The target is a Knr4/Smi1-like domain-containing protein from Lachnospiraceae.

Target sequence: MKEDIESKLSRFNKSTSEVLFHSEKYGDFDKYINEAISGEGFIGEDNYLLLWEKDEIEELNDAYETQEFLSDIILIGSDGGDMAYGINKNGDYIEVPFIGMDDSEVAVVAANFEELIMFVAKKD

Starting nanobody (numbered sequentially, not by an antibody scheme): EVQLVESGGGLVQAGGSLRLSCVASGITLNSNANAWYRQPPGNERDWVATIEGSITRYADSVKGRFTVSRDNAKNTLYLQMNSLEPEDTATYYCWDGANKIWGQGTLVTVSS

Predicted structure:
């Protein structure tokens, strides 16, 4: 499992930024966001993963109007295309389309970073 | 059909500048992620820069020297490369996240 994860991360560039997330608007997520990995790159062979820097997250959630369309979710990244990734109030990772964003389209995909990487690696 | 076509590569002396273009056809570049990668001779493809919405990111090796931008009216992604160094020599590829496609690449050679 850990060796498999390391090979899948070989083209993923983890952020080295020490900037912390803090938001009154999204404040319930501060802990989860600050524990989450930021970075970008390819997972496994061909699946892109973009996890936004901590100082970008509030601005991007404002731009996507996340609080208008989703309950108790903050977006943290994307697959570089049509799908956004976020974290819910339980600290689980979710996936939702950018177009037609709605609670009914949310899928919980991972409970931690390693599971997220496995999920992304298996996407078609 | 649907494709990305890079251009603007060539031979340049160290310290010089080039601007690469990536023209999309069959699709519209928009707020999705677009990226530049490069493949030095005999090496793997390395990330250079990404633009998603208004946010840009750069590899440490190019920060302050390269600028990625997108012109929606021209359906074109750009990479402005300044203060070029011999280690910037590579084939440069653009990538579109919405359609998960790559361009064919344009060669940049930086001579000392």
């Amino acid at each position: 499992m850990k060796e498999d994860i390391e090979s899948k991360l070989s083209r993923f560039n983890k952020s080295t930024s020490e900037v912390l997330f803090h938001s009154e608007k999204y404040g319930d997520f501060d802990k989860y966001i600050n524990e989450a990995i930021s970075g970008e790159g390819f997972i496994g062979e061909d699946n892109y993963l973009l996890l936004w820097e901590k100082d970008e997250i509030e601005e991007l959630n404002d731009a996507y109007e996340t609080q208008e369309f989703l309950s108790d979710i903050i977006l943290i990244g994307s697959d570089g295309g049509d799908m956004a990734y976020g974290i819910n109030k339980n600290g689980d990772y979710i996936e939702v389309p950018f177009i037609g964003m709605d609670d009914s389209e949310v899928a919980v995909v991972a409970a931690n970073f390693e599971e997220l990487i496995m999920f992304v690696a298996k996407k078609d | 059909e649907v494709q990305l076509v890079e251009s603007g590569g060539g031979l340049v002396q160290a310290g010089g500048s080039l601007r690469l273009s990536c023209v999309a056809s069959g699709i519209t570049l928009n707020s999705n992620a677009n990226a530049w990668y490069r493949q030095p001779p005999g090496n793997e493809r390395d990330w250079v820069a990404t633009i998603e919405g208004s946010i840009t990111r750069y590899a440490d090796s190019v920060k302050g020297r390269f600028t990625v931008s997108r012109d929606n009216a021209k359906n074109t992604l750009y990479l402005q490369m300044n203060s070029l160094e011999p280690e910037d020599t590579a084939t440069y590829y653009c990538w579109d996240g919405a359609n998960k496609i790559w361009g064919q690449g344009t060669l940049v050679t930086v001579s000392s």

All structures and binding changes are computed by a model that evaluates predicted interfaces; none is measured.

## Mutant 1: N32F and G53D

All told, the N32F/G53D mutant is predicted to bind much more strongly than the starting design. In CDR1, N32 touches target G81 and hydrogen-bonds to its backbone. Phenylalanine gives up that bond but spreads across target G81, D82 and F98. In CDR2, G53 has no steady contact, and aspartate only grazes target Y64. The broader aromatic contact is the likelier source of the gain, although the substitutions are not tested separately. This mutant becomes the baseline.

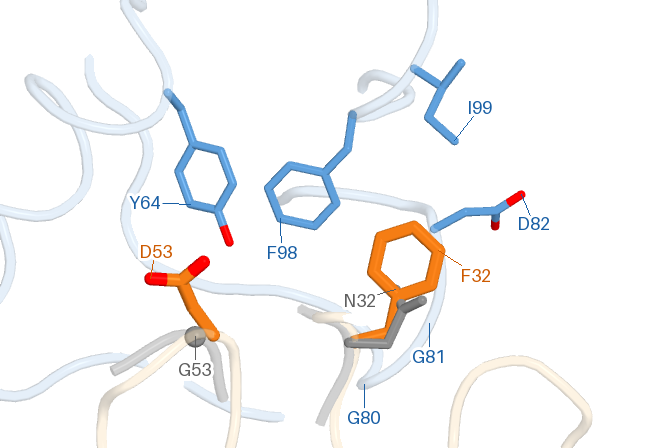
N32F and G53D near target Y64, G81, D82 and F98, with old side chains gray, new ones orange and target residues blue. These views use one predicted model apiece and draw its polar contacts as dashes; the text follows the consensus of the predictions, so the two can differ.

## Mutant 2: F32P and I55V

With F32P and I55V, the binder is expected to hold the target far less tightly than the baseline does. Proline keeps contact with target G81 and F98 but loses D82, while valine, like isoleucine, rests against target E56 and L60. Proline's smaller surface and restricted backbone make it the more plausible cause. Neither substitution is kept.

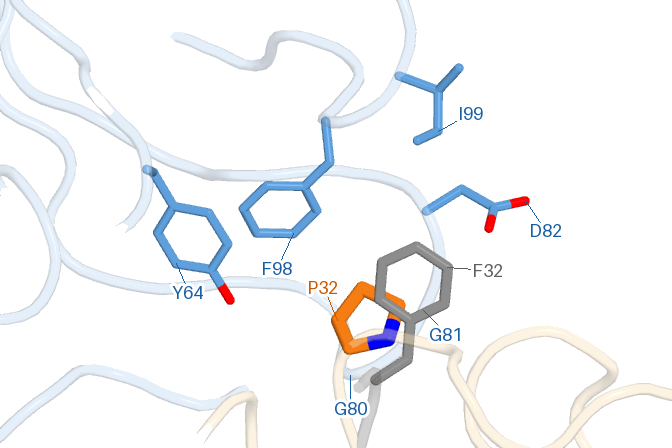
F32P beside target G81, D82 and F98.

## Mutant 3: R57F and A98L

Mutant R57F/A98L behaves in the model as an improved binder. R57, in CDR2, touches target L50 and forms a salt bridge with E56. Phenylalanine trades the charge pair for wider contact with target L50, W52, E53 and E56. In CDR3, A98 scarcely reaches target G80 and G81, whereas leucine settles against G81 and D82. Either added surface could account for the gain, and both substitutions enter the baseline.

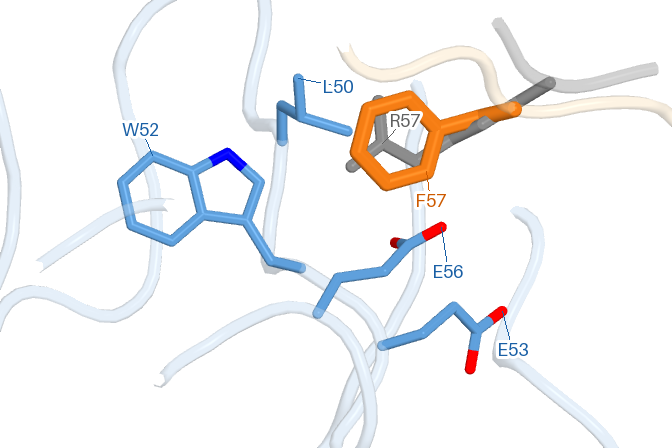
R57F with target L50, W52, E53 and E56.

## Mutant 4: D53L

Overall, the D53L mutant binds more strongly in the prediction. Aspartate only skims L60, A63 and Y64 on a target helix, while leucine lies against L60 and Y64. This largely nonpolar patch probably suits leucine because it can be covered without the cost of stripping water from a charge. L53 is carried forward.

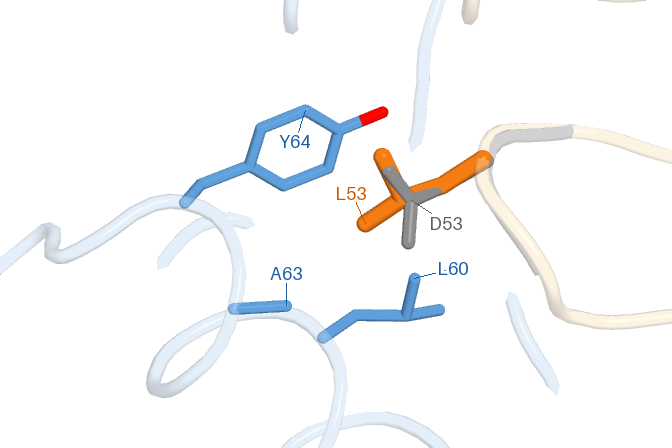
D53L beside target L60, A63 and Y64.

## Mutant 5: E52H and G97Y

With E52H and G97Y, predicted binding is much weaker. Binder E52, in CDR2, touches target L50 and hydrogen-bonds to W52 and S78. Histidine instead bonds to the backbone of target G80 and G81 and touches G80 and F98. In CDR3, tyrosine presses on target G80 and G81, which G97 only brushes.

The pose also shifts. Some contacts form elsewhere, but binder F32 loses target F98 and I99, and binder L53 loses target L60. New hydrogen bonds evidently need not repay the disturbance of an existing fit. The baseline stands.

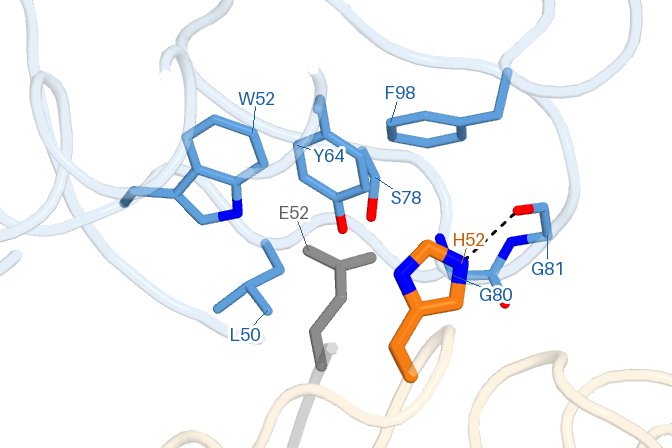
E52H among target L50, W52, S78, G80, G81 and F98.

## Mutant 6: G97N

Mutant G97N is modelled as a severely compromised binder. Where glycine makes only glancing contact, asparagine touches target Y48 and G80 and hydrogen-bonds to the backbone of D79 and G80. Elsewhere, however, binder F32, I55 and W95 lose target I99, E59 and Y48, respectively. A side chain here may crowd the target loop, or CDR3 may need a backbone shape that favors glycine. G97 is retained.

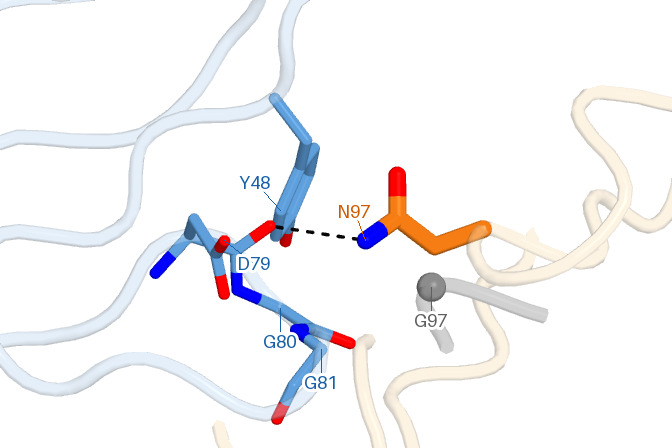
G97N with target Y48, D79, G80 and G81.

## Mutant 7: N30G and T56P

On balance, the N30G/T56P mutant is computed to bind more strongly. Position 30, in CDR1, has no steady target contact before or after. In CDR2, T56 grazes target E56, and proline makes no lasting contact. The contacts therefore do not explain the gain, though an effect on loop shape is possible. Both substitutions join the baseline.

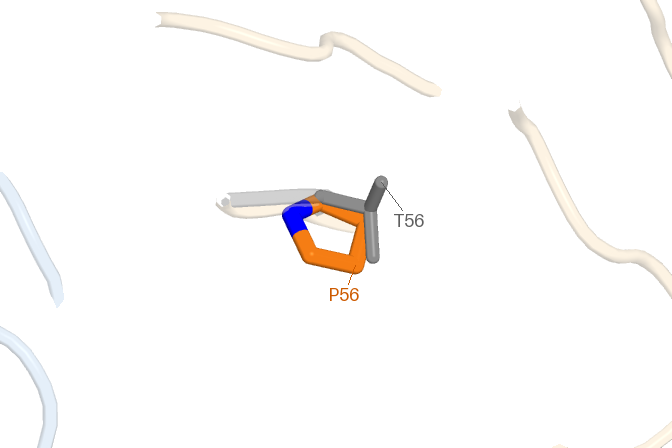
T56P, with no target residue near enough to be drawn.

## Mutant 8: G97R

With G97R, the binder is predicted to hold the target far less tightly. Arginine replaces glycine's light touch with firm contact on target G80 and G81, plus a salt bridge and a backbone hydrogen bond to D79. Binder F57 gains target L60, but binder F32 loses target F98 and I99, and binder E52 loses target L50. As with asparagine, attractive local interactions seem to come at the expense of the wider fit. The substitution is dropped.

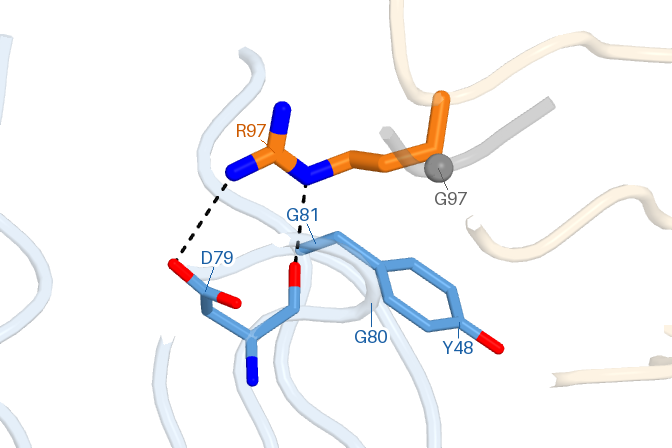
G97R beside target D79, G80 and G81.

## Mutant 9: F32L and E52G

Mutant F32L/E52G behaves in the calculation as a much poorer binder. In the baseline, F32 covers target G81, D82, F98 and I99, while E52 touches target L50 and bonds to W52 and S78. The model cannot place the mutant reliably, so its contacts are unknown. Removing the ring and the carboxylate together may take away two anchors, but their shares cannot be separated. The baseline is unchanged.

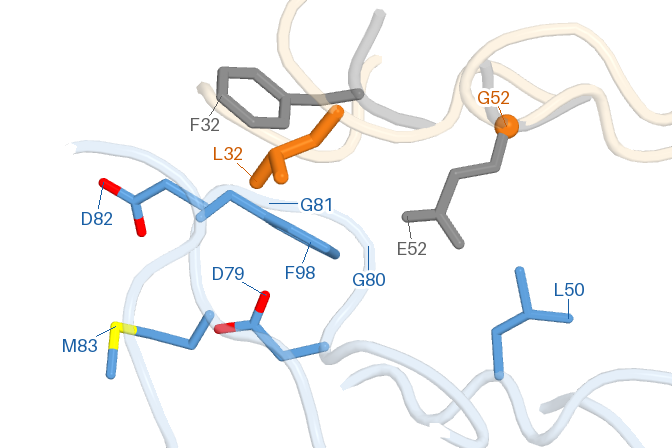
F32L and E52G laid onto the baseline pose, near target L50, G81, D82 and F98.

## Mutant 10: F57R and L98Y

All told, the F57R/L98Y mutant is expected to bind more weakly. Arginine keeps phenylalanine's contacts with target L50, W52 and E53 and forms salt bridges with E53 and E56. Tyrosine meets target G81 and D82, as leucine does. Elsewhere, binder D60 loses its hydrogen bond to target T16. Surface salt bridges compete with water and may be worth less here than an aromatic face, although the tyrosine could also be responsible. F57 and L98 stay.

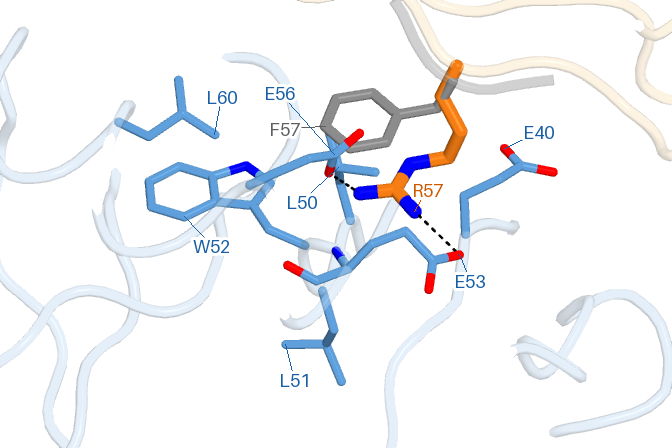
F57R with target L50, W52, E53 and E56.

## Mutant 11: G97P and L98Y

With G97P and L98Y, modelled binding is much looser. Proline rests on target Y48 and G80, where glycine only skims the loop, and tyrosine again preserves leucine's contacts with target G81 and D82. Binder E52 gains contacts with target W52 and Y64, but binder F32 loses target I99. That loss accompanies the earlier replacements of G97 too, which casts suspicion on proline without clearing tyrosine. Neither is kept.

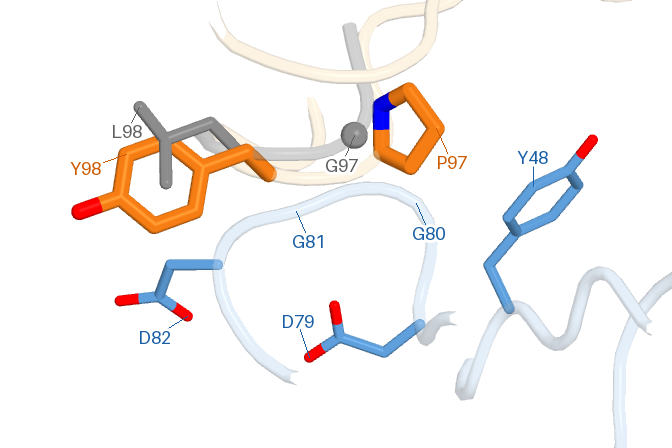
G97P and L98Y near target Y48, G80, G81 and D82.

## Mutant 12: T50I and G97S

Mutant T50I/G97S is predicted to be a greatly weakened binder. T50, in CDR2, hydrogen-bonds to target Y48; isoleucine has no hydroxyl and touches target L50 instead. Serine sits more firmly on target G80 than glycine does and bonds to its backbone. The lost bond to Y48, the presence of even a small side chain at position 97, or both may explain the result. The baseline holds.

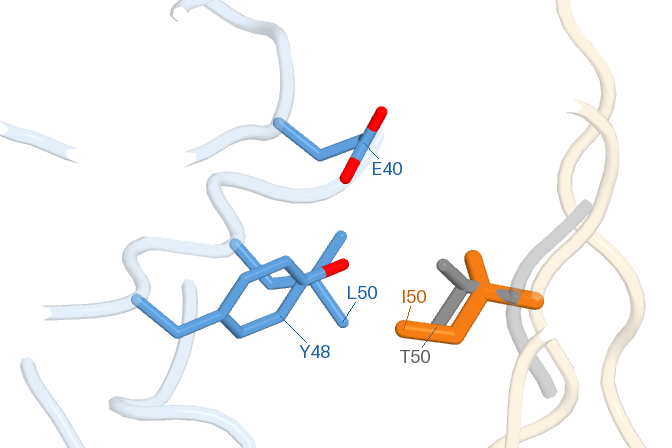
T50I with target E40, Y48 and L50.

## Mutant 13: T50G and E52K

Overall, the T50G/E52K mutant binds far more weakly in the model. Glycine removes the hydroxyl that bonds to target Y48. Lysine reverses the charge at position 52 and cannot accept hydrogen bonds from target W52 and S78 as glutamate can. No dependable pose emerges, so this explanation rests on the baseline contacts alone. Both substitutions are discarded.

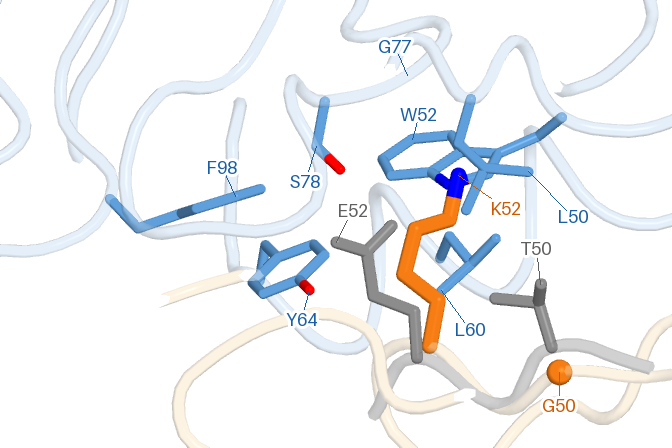
T50G and E52K laid onto the baseline pose, near target L50, W52 and S78.

## Mutant 14: S31D and T50R

With S31D and T50R, the binder is expected to bind much less tightly. Position 31, in CDR1, only brushes target Y64 with either side chain. Arginine exchanges threonine's bond to target Y48 for contact with L50 and a salt bridge to E56.

Its neighbors rearrange. Binder E52 loses target L50 and S78 while gaining contacts with W52 and Y64, and binder Y37 leaves target F42 and bonds to Y48. Arginine may be too long to fit without disturbing this network. Neither substitution is adopted.

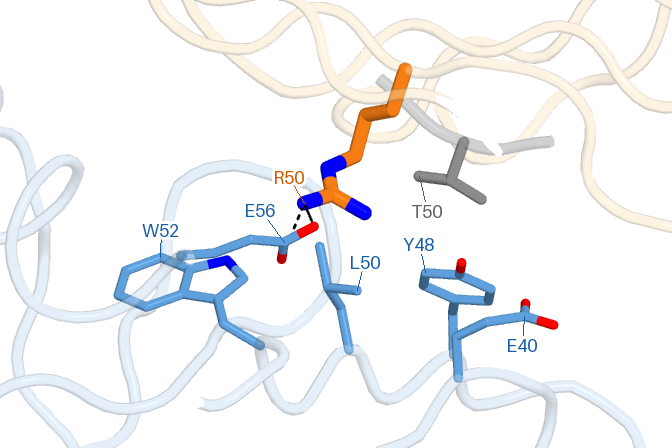
T50R among target Y48, L50, W52 and E56.

## Mutant 15: I55V

Mutant I55V behaves in the prediction as a binder roughly equivalent to the baseline. Valine, one carbon smaller, keeps target E56 and L60 and loses E59, so that contact seems to contribute little. The result also points toward F32P as the cause of the loss in mutant 2, although the baseline has since changed. I55 remains.

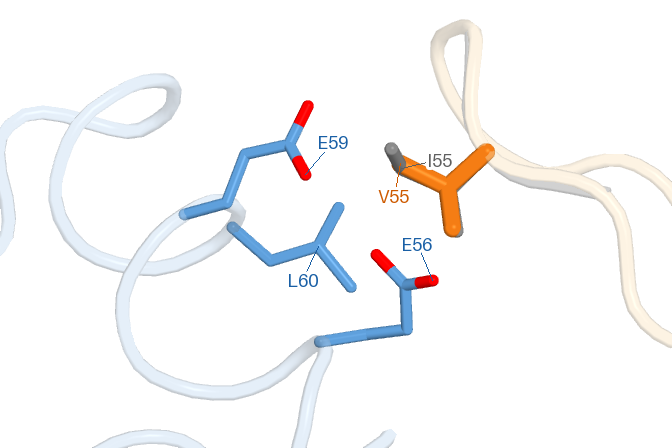
I55V beside target E56, E59 and L60.

## Mutant 16: F32L and A33G

Taken together, F32L and A33G make predicted binding much weaker. Leucine keeps target G81, D82 and F98 but not I99. Glycine preserves the backbone-to-backbone hydrogen bond between binder A33 and target G80, but loses alanine's snug contact with that residue. Although new contacts form elsewhere, binder E52 loses target L50 and W52, and binder L53 loses target L60. Trimming CDR1 thus appears to unsettle CDR2 as well. The baseline is kept.

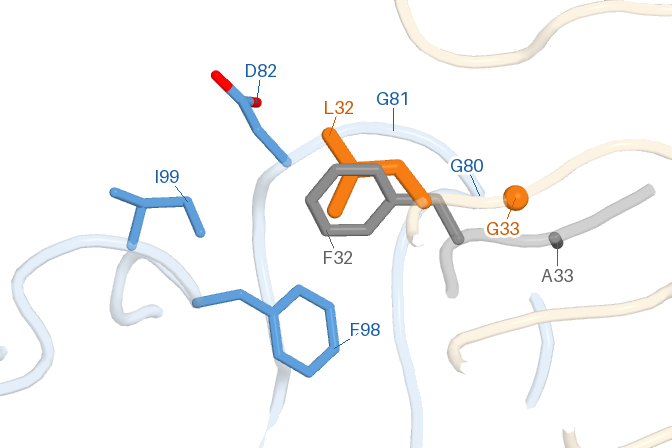
F32L and A33G with target G80, G81, D82, F98 and I99.

## Mutant 17: F32L and L98N

With F32L and L98N, the binder is computed to hold the target far less tightly. Of phenylalanine's partners, L32 keeps only target G81. Asparagine merely grazes target G80 and G81, whereas L98 lies against G81 and D82. Binder L53 also loses target L60, and binder F57 exchanges target E53 for L60. Both substitutions reduce coverage of the same target loop, which plausibly explains the loss, and neither is carried forward.

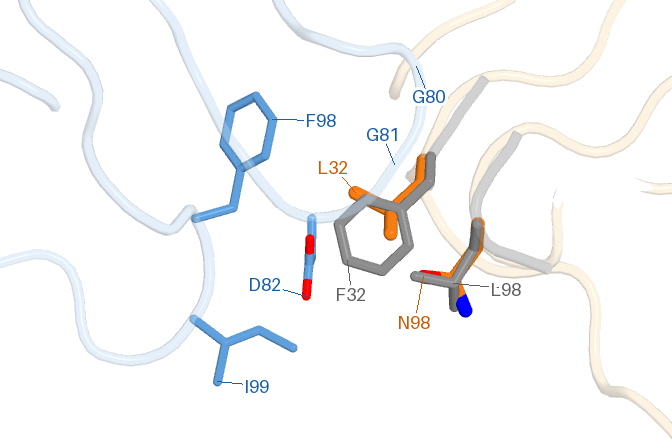
F32L and L98N near target G80, G81, D82, F98 and I99.

## What the target wants

The best design is mutant 7, which carries N30G, N32F, G53L, T56P, R57F and A98L relative to the starting nanobody and is predicted to bind far more strongly, with a confidently modelled interface.

Final sequence: EVQLVESGGGLVQAGGSLRLSCVASGITLGSFANAWYRQPPGNERDWVATIELSIPFYADSVKGRFTVSRDNAKNTLYLQMNSLEPEDTATYYCWDGLNKIWGQGTLVTVSS

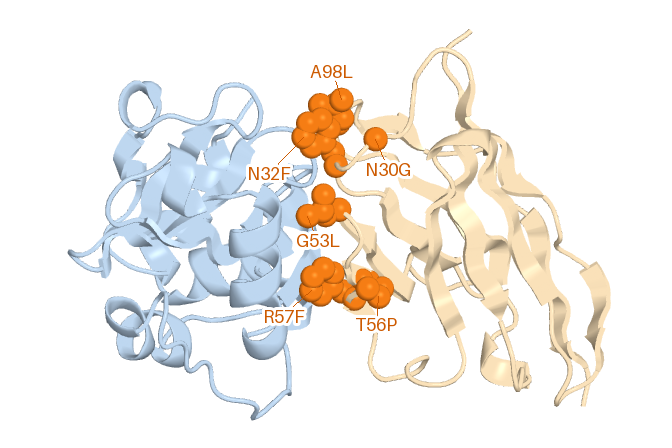
The final complex, with the target pale blue, the binder pale orange and side chains that differ from the start as orange spheres.

The predictions favor broad nonpolar contact around the target's G80–D82 loop. Binder F32 spans target G81, D82, F98 and I99, supported by binder A33 and L98. In CDR2, they favor leucine at 53 against target L60 and Y64, and phenylalanine at 57 across target L50, W52, E53 and E56. Of these preferences, only L53 is isolated by a single substitution. Position 55 accepts isoleucine or valine, and G30 and P56 are favored as a pair without steady target contact.

The predictions also favor keeping the polar contacts: binder T50 bonded to target Y48, and binder E52 to target W52 and S78. Every mutant that alters either fares much worse, though each carries a second substitution. The binder's aromatic Y37, W47, W95 and W102 cover target E40, F42 and Y48, but their tolerance of change is untested.

The changes to avoid are a smaller residue in place of F32, disruption of T50 or E52 and, most clearly, a side chain at position 97. Glycine is favored there over every replacement tried, even those that add hydrogen bonds or a salt bridge.